Scientist: The target is gamma-interferon-inducible protein Ifi-16 from Bilophila, possibly a single domain: MSITTGELARIRAAAVGDMLGDSKALDEMGPAATVFRLCQEIKRLEREANWLAIIAFDGTAGLYDSPEGLVEAAREAVGEGEESCPKN

The starting design is a 74-residue minibinder: FSERTRRILRLLREREEKTKAQIAIFRAAVEAGISPRISRIAIEKLEQELEITQLLIYLVRRIARRREAARRAA

Computed backbone of the complex, before any changes:
Amino acid sequence: MSITTGELARIRAAAVGDMLGDSKALDEMGPAATVFRLCQEIKRLEREANWLAIIAFDGTAGLYDSPEGLVEAAREAVGEGEESCPKN
Amino acid sequence: FSERTRRILRLLREREEKTKAQIAIFRAAVEAGISPRISRIAIEKLEQELEITQLLIYLVRRIARRREAARRAA
């Protein structure tokens, strides 16, 4: 189950209201229940983003399981700096 | 905040920075013409992930503050 764009907007609005002193919406949603739902959604989005990185960069599975590996792959892929020498 | 809360917040801030870096990579890929359709989809999902991370940071802090206030009132 994913969180829809509309549900995310409602959570955002509830959090903004809470910041301004109107906690009604956030209390009705339940802050702890909202944390749980957001944690589940972030795990799903992370898996999807990792899969898309593999597809986009034609890399092998697992080589991009860290942000540093993804940065390095993207830099090599865009190789438009002075260091795009054909060596290797 | 408790040690557990501080650890959670540290992990969320680290995630926030990682997500920002991932978005920058995919934006560079779009500009270079590297899998631009896939890269744009990834950016959309990562921007949602970033917002969710920022909401989690706020909510974790808010829950922790309410717990400390309740503890002091007891």

How does it sit?

Colleague: Every structure and effect here comes from comparing computed models, with nothing measured. The binder's second helix lays Ile38, Ile52, Leu56 and Leu59 along a largely hydrophobic stretch of target helix, while its Tyr58 and Arg62 reach target Asp18. The first helix and connecting loop add further contacts.

Scientist: Binder Leu59 rests against target Leu26, Thr34 and Val35. Does p.Leu59Thr weaken the interaction?

Colleague: Yes, the predicted interaction weakens, so leucine stays. Threonine keeps target Val35 and reaches Pro31 but loses Leu26 and Thr34. It probably fills this hydrophobic patch less well.

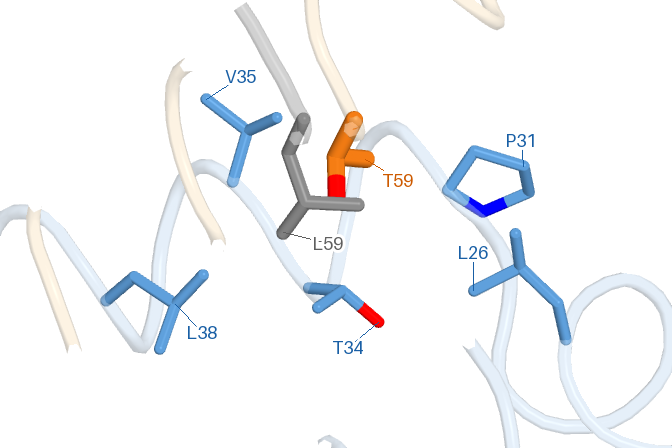
The p.Leu59Thr edit, with the old side chain gray, the new one orange, and target residues including Leu26, Thr34 and Val35 blue. In every panel, a dashed line is a polar contact in that particular model; the text counts only contacts that most of the models share.

Scientist: Binder Arg15 pairs with target Glu46, Ile38 touches target Leu52, Ile55 and Ala56, and Ile63 meets target Pro31. Do p.Arg15Tyr, p.Ile38Met and p.Ile63Leu together disrupt association?

Colleague: Yes, modelled association is severely disrupted. Tyrosine replaces the salt bridge with a hydrogen bond, methionine retains only target Ile55, and leucine adds target Ala32. The lost charge pair or the thinner packing could be responsible.

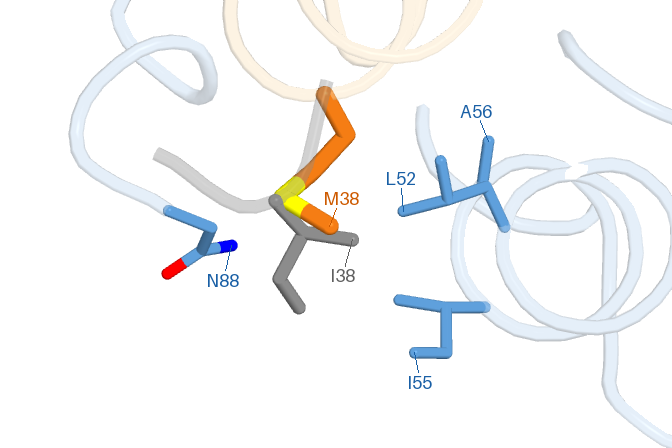
The p.Ile38Met edit beside target Leu52, Ile55 and Ala56.

Scientist: Binder Ala29 touches target Phe57, Lys45 forms a salt bridge with target Glu48, and Leu55 only grazes the target. Do p.Ala29Met, p.Lys45Asn and p.Leu55Pro hurt binding?

Colleague: Yes, they hurt predicted binding. Methionine meets target Ala56, asparagine hydrogen-bonds to target Glu48, and packing on target Phe57 is lost. Proline may also strain the binder's second helix, though these effects cannot be separated.

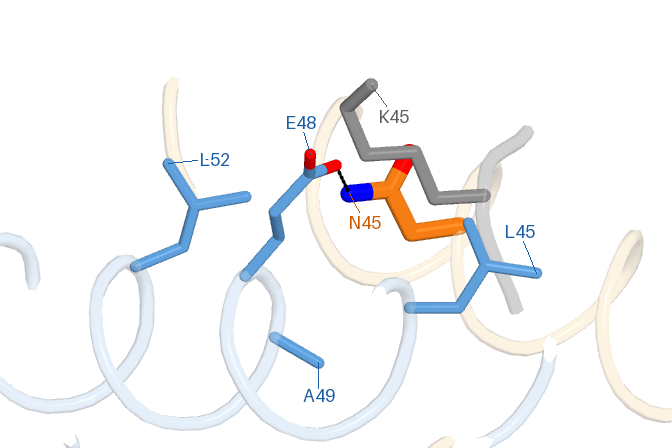
The p.Lys45Asn edit beside target Leu45, Glu48 and Leu52.

Scientist: Binder Lys18 has no steady partner, Ile52 nestles among target Leu8, Leu38, Glu41 and Ile42, and Tyr58 hydrogen-bonds to target Asp18 and the Met19 backbone. Would you keep a mutant with p.Lys18Met, p.Ile52Tyr and p.Tyr58Ala?

Colleague: Drop it; predicted binding suffers badly. No reliable arrangement emerges, so contacts cannot explain why. Plausibly, tyrosine crowds position 52 while alanine gives up the hydrogen bonds at 58.

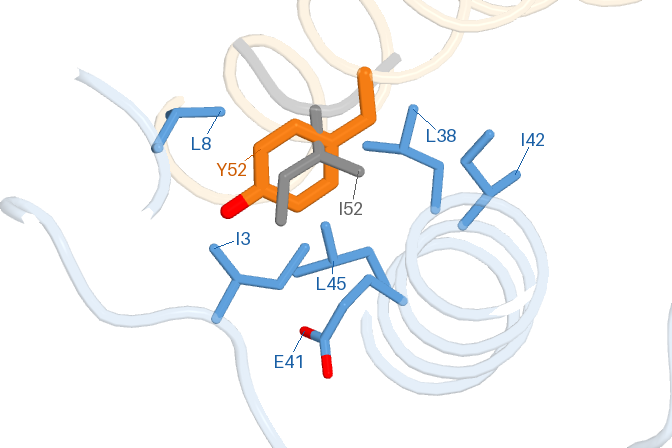
The p.Ile52Tyr edit with target Leu8, Leu38, Glu41 and Ile42.

Scientist: Binder Ile25 merely brushes target Phe57, and Ile52 occupies that mostly hydrophobic pocket. Do p.Ile25Ala and p.Ile52Lys weaken the interaction?

Colleague: Yes, the computed interaction is far weaker, and the binder's placement is uncertain. Burying a charge is a likely cost, even with target Glu41 nearby, but the alanine could contribute.

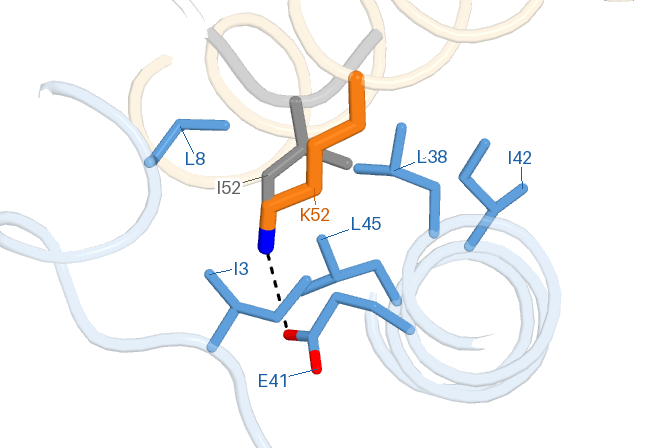
The p.Ile52Lys edit with target Leu8, Leu38, Glu41 and Ile42.

Scientist: Besides making hydrogen bonds, binder Tyr58 lies against target Ala15, Asp18 and Met19. Does p.Tyr58Trp alone disrupt association?

Colleague: Yes, association is predicted to suffer. Tryptophan still touches target Ala15 and Met19, but the hydrogen bonds vanish, and binder Arg62 loses target Leu26 and Asp27. This suggests that tyrosine's hydroxyl supplies something a larger ring cannot.

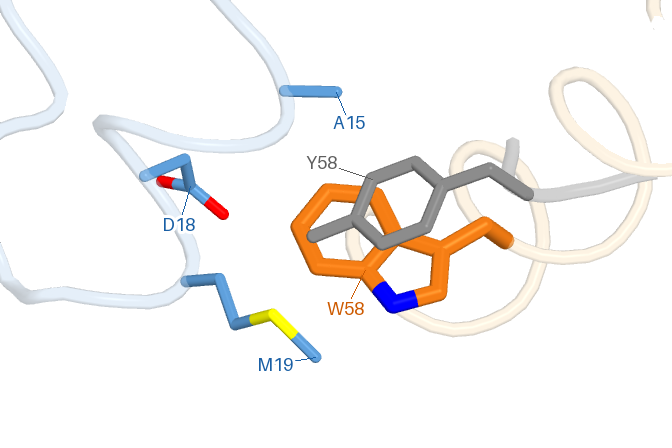
The p.Tyr58Trp edit beside target Ala15, Asp18 and Met19.

Scientist: Binder Lys18 is unpartnered, Thr53 hardly reaches target Ile42, and Leu56 touches target Val35, Leu38 and Cys39. Do p.Lys18Ile, p.Thr53Leu and p.Leu56Ile hurt binding?

Colleague: No, expected binding is essentially unchanged, and the starting design remains the running best. Binder Leu53 gains packing on target Ile42, while Ile56 loses target Val35. With other contacts shifting too, gains and losses may cancel.

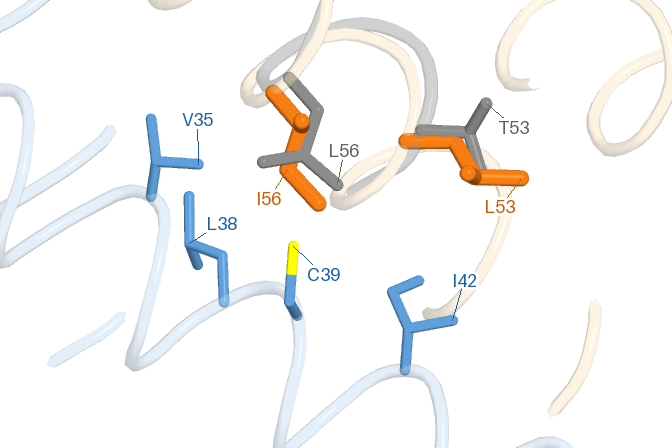
The p.Leu56Ile and p.Thr53Leu edits near target Val35, Leu38, Cys39 and Ile42, with the old binder overlaid on the new pose.

Scientist: Binder Ala42 touches target Leu52, Lys45 pairs with target Glu48, and Tyr58 holds target Asp18 and Met19. Would you keep p.Ala42His, p.Lys45Met and p.Tyr58Ile?

Colleague: Drop them; modelled binding falls sharply, leaving no dependable pose to inspect. Losing the tyrosine is a reasonable suspect, although histidine might also be too bulky for alanine's place.

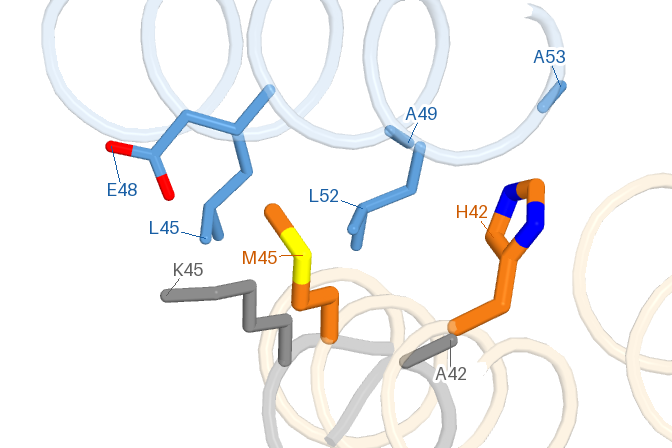
The p.Lys45Met and p.Ala42His edits with target Leu45, Glu48 and Leu52.

Scientist: Take unpartnered binder Lys18 again, and Tyr58 on target Asp18 and Met19. Do p.Lys18Leu and p.Tyr58Arg weaken the interaction?

Colleague: Yes, the predicted interaction weakens greatly, and this mutant cannot be placed reliably. Arginine could in principle pair with target Asp18, but charge seems a poor substitute for tyrosine's ring and hydroxyl. The leucine's share is unknown.

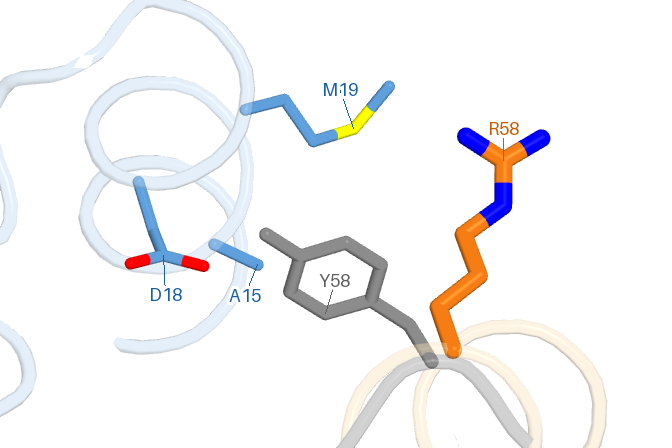
The p.Tyr58Arg edit with target Ala15, Asp18 and Met19.

Scientist: Binder Lys45 lies along target Leu45 and Leu52 while pairing with Glu48. Does p.Lys45Val disrupt association?

Colleague: No, computed association is promoted, and this mutant becomes the running best. Valine gives up the salt bridge and sits against target Leu45 and Ala49. Binder Ile41 now reaches target Leu52, and binder Glu49 touches target Glu46. A compact hydrophobic side chain may let the helices fit more closely.

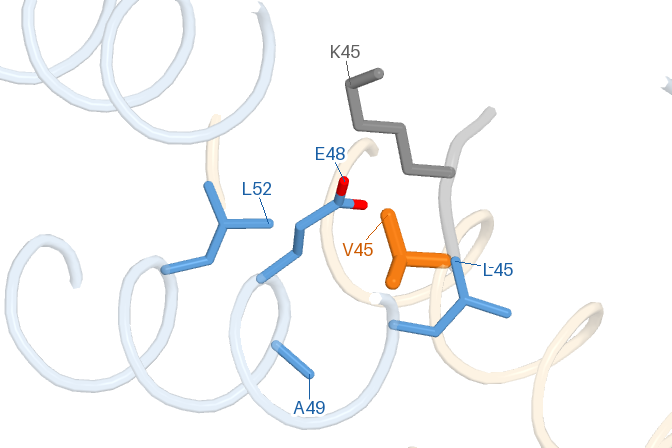
The p.Lys45Val edit beside target Leu45, Glu48, Ala49 and Leu52.

Scientist: In the binder's loop, Ser35 touches target Ala56 and hydrogen-bonds to its backbone. Does adding p.Ser35Asn hurt binding?

Colleague: No, predicted binding is about the same, so serine stays. Asparagine makes the same contacts, suggesting that either small polar residue serves.

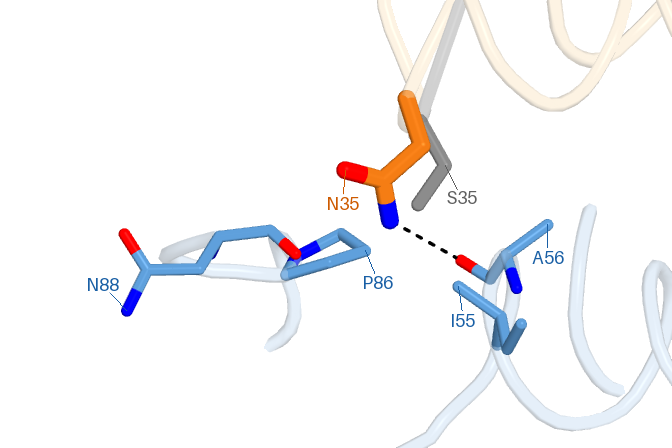
The p.Ser35Asn edit near target Ile55 and Ala56, with the old binder overlaid on the new pose.

Scientist: Binder Leu11 has no lasting target contact, and Gln22 just brushes target Asn50. Would you keep p.Leu11Asp with p.Gln22Arg?

Colleague: Keep them; modelled binding improves, and both join Val45 in the running best. Binder Arg22 hydrogen-bonds to target Asn50, while Asp11 has no steady partner. The new bond may help, though neither edit is isolated. The gain comes despite binder Glu49 lying near the similarly charged target Glu46.

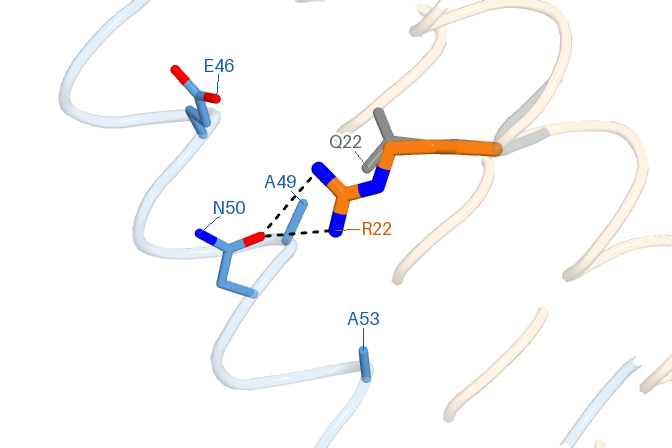
The p.Gln22Arg edit near target Glu46, Ala49 and Asn50, with the old binder overlaid on the new pose.

Scientist: Binder Gly33 has no steady contact, Glu49 touches target Ile42 and Leu45 near Glu46, and Leu59 covers target Leu26, Thr34 and Val35. Do p.Gly33Met, p.Glu49Leu and p.Leu59Met weaken the interaction?

Colleague: Yes, it is predicted to weaken. Binder Met33 finds no partner, Leu49 removes the charge repulsion, and Met59 trades target Thr34 for Pro31. Binder Arg15 also loses target Ile42. Threonine at 59 made a similar trade, so altered packing there may outweigh any electrostatic relief.

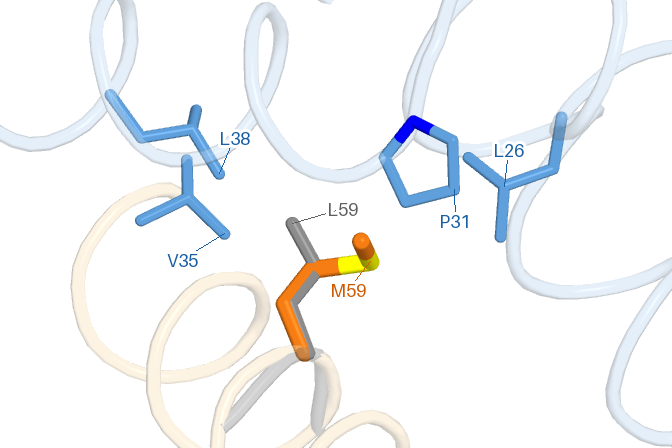
The p.Leu59Met edit near target Leu26, Pro31 and Val35, with the old binder overlaid on the new pose.

Scientist: Binder Arg22 bonds to target Asn50, and Gln48 skims target Leu45. Do p.Arg22Gln and p.Gln48Met disrupt association?

Colleague: No, computed association is essentially unaffected, and the running best stands. The hydrogen bond goes, while methionine settles against target Leu8 and Leu45, possibly compensating.

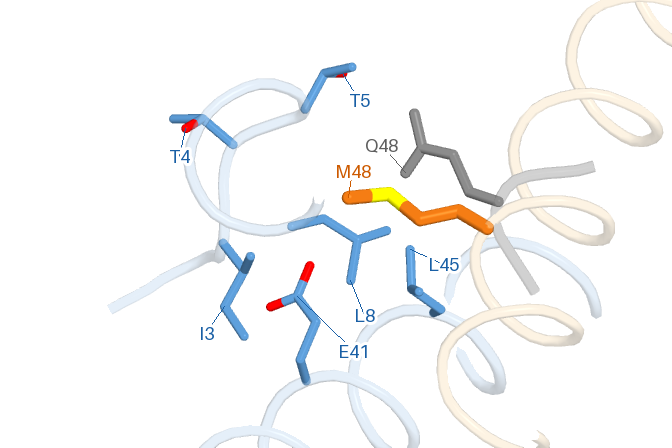
The p.Gln48Met edit beside target Leu8, Glu41 and Leu45.

Scientist: Binder Ile8 lacks a steady partner, Ile41 touches target Leu52, and Gln48 still skims target Leu45. Do p.Ile8Thr, p.Ile41Gln and p.Gln48Arg hurt binding?

Colleague: No, they help predicted binding, and all enter the running best. Binder Thr8 stays unpartnered and Gln41 keeps target Leu52. Arginine lies across target Leu8 and Leu45, forms a salt bridge with Glu41, and hydrogen-bonds to Thr5 and the backbones of Ile3 and Thr4. Its long stem and charged tip probably suit this mixed surface, though the other edits may contribute.

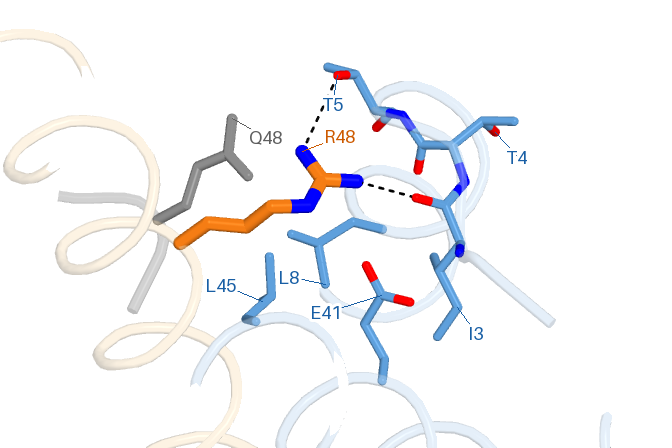
The p.Gln48Arg edit beside target Ile3, Thr4, Thr5, Leu8, Glu41 and Leu45.

Scientist: Binder Ala28 makes no steady contact, and Ile52 sits among target Leu8, Leu38, Glu41 and Ile42. Would you keep p.Ala28Arg with p.Ile52Phe?

Colleague: Drop them; expected binding suffers greatly. Binder Arg28 finds no partner. Phenylalanine adds target Ile3 and Leu45, but binder Arg48 loses its backbone hydrogen bonds and its hold on target Leu8. The ring seems to gain contacts by displacing its neighbour.

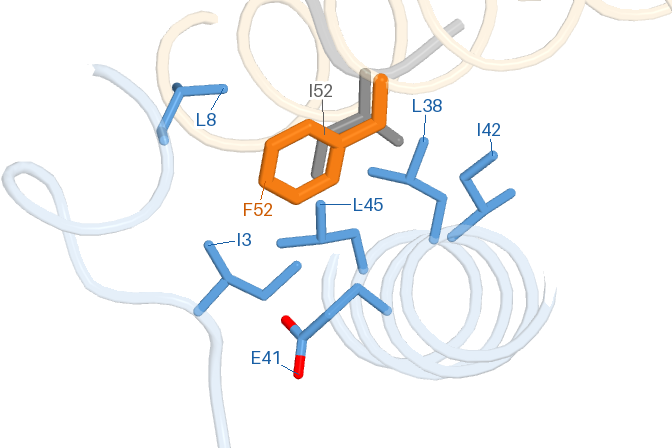
The p.Ile52Phe edit among target Ile3, Leu8, Leu38, Ile42 and Leu45.

Scientist: Which design is best overall?

Colleague: The one carrying p.Ile8Thr, p.Leu11Asp, p.Gln22Arg, p.Ile41Gln, p.Lys45Val and p.Gln48Arg. Its interface is confidently modelled, and its predicted binding is far better than the starting design's. Its sequence is: FSERTRRTLRDLREREEKTKARIAIFRAAVEAGISPRISRQAIEVLERELEITQLLIYLVRRIARRREAARRAA

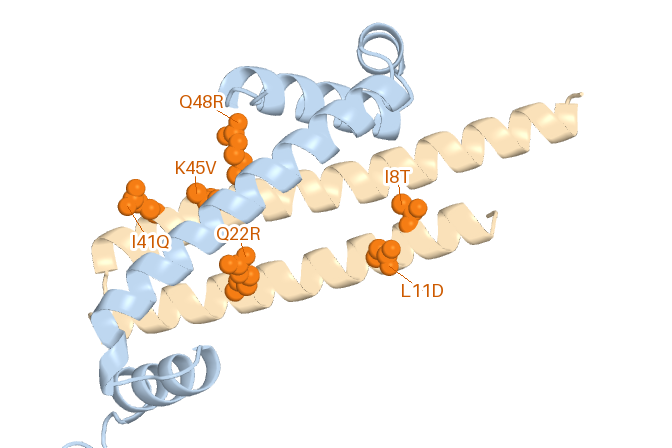
The whole final complex, with the target pale blue, the binder pale orange, and side chains that differ from the start as orange spheres.

Scientist: What does this target want from a binder?

Colleague: The predictions favor a second helix with an aliphatic face of Ile38, Val45, Ile52, Leu56 and Leu59, plus Tyr58 to hydrogen-bond with target Asp18 and Met19. Single edits support compact valine at 45, tyrosine at 58 and leucine at 59.

Around that face, they favor binder arginines reaching polar partners: Arg15 to target Glu46, Arg22 to target Asn50, Arg48 to target Glu41 and the nearby backbone, and Arg62 to target Asp18 and Asp27, although none is tested alone. Loop position 35 accepts serine or asparagine.

They argue against replacing binder Tyr58 and, on the evidence of combined edits, against aromatic or charged residues at 52 and proline within the second helix. An added contact seems worthwhile mainly when it leaves the neighbouring hydrogen bonds intact.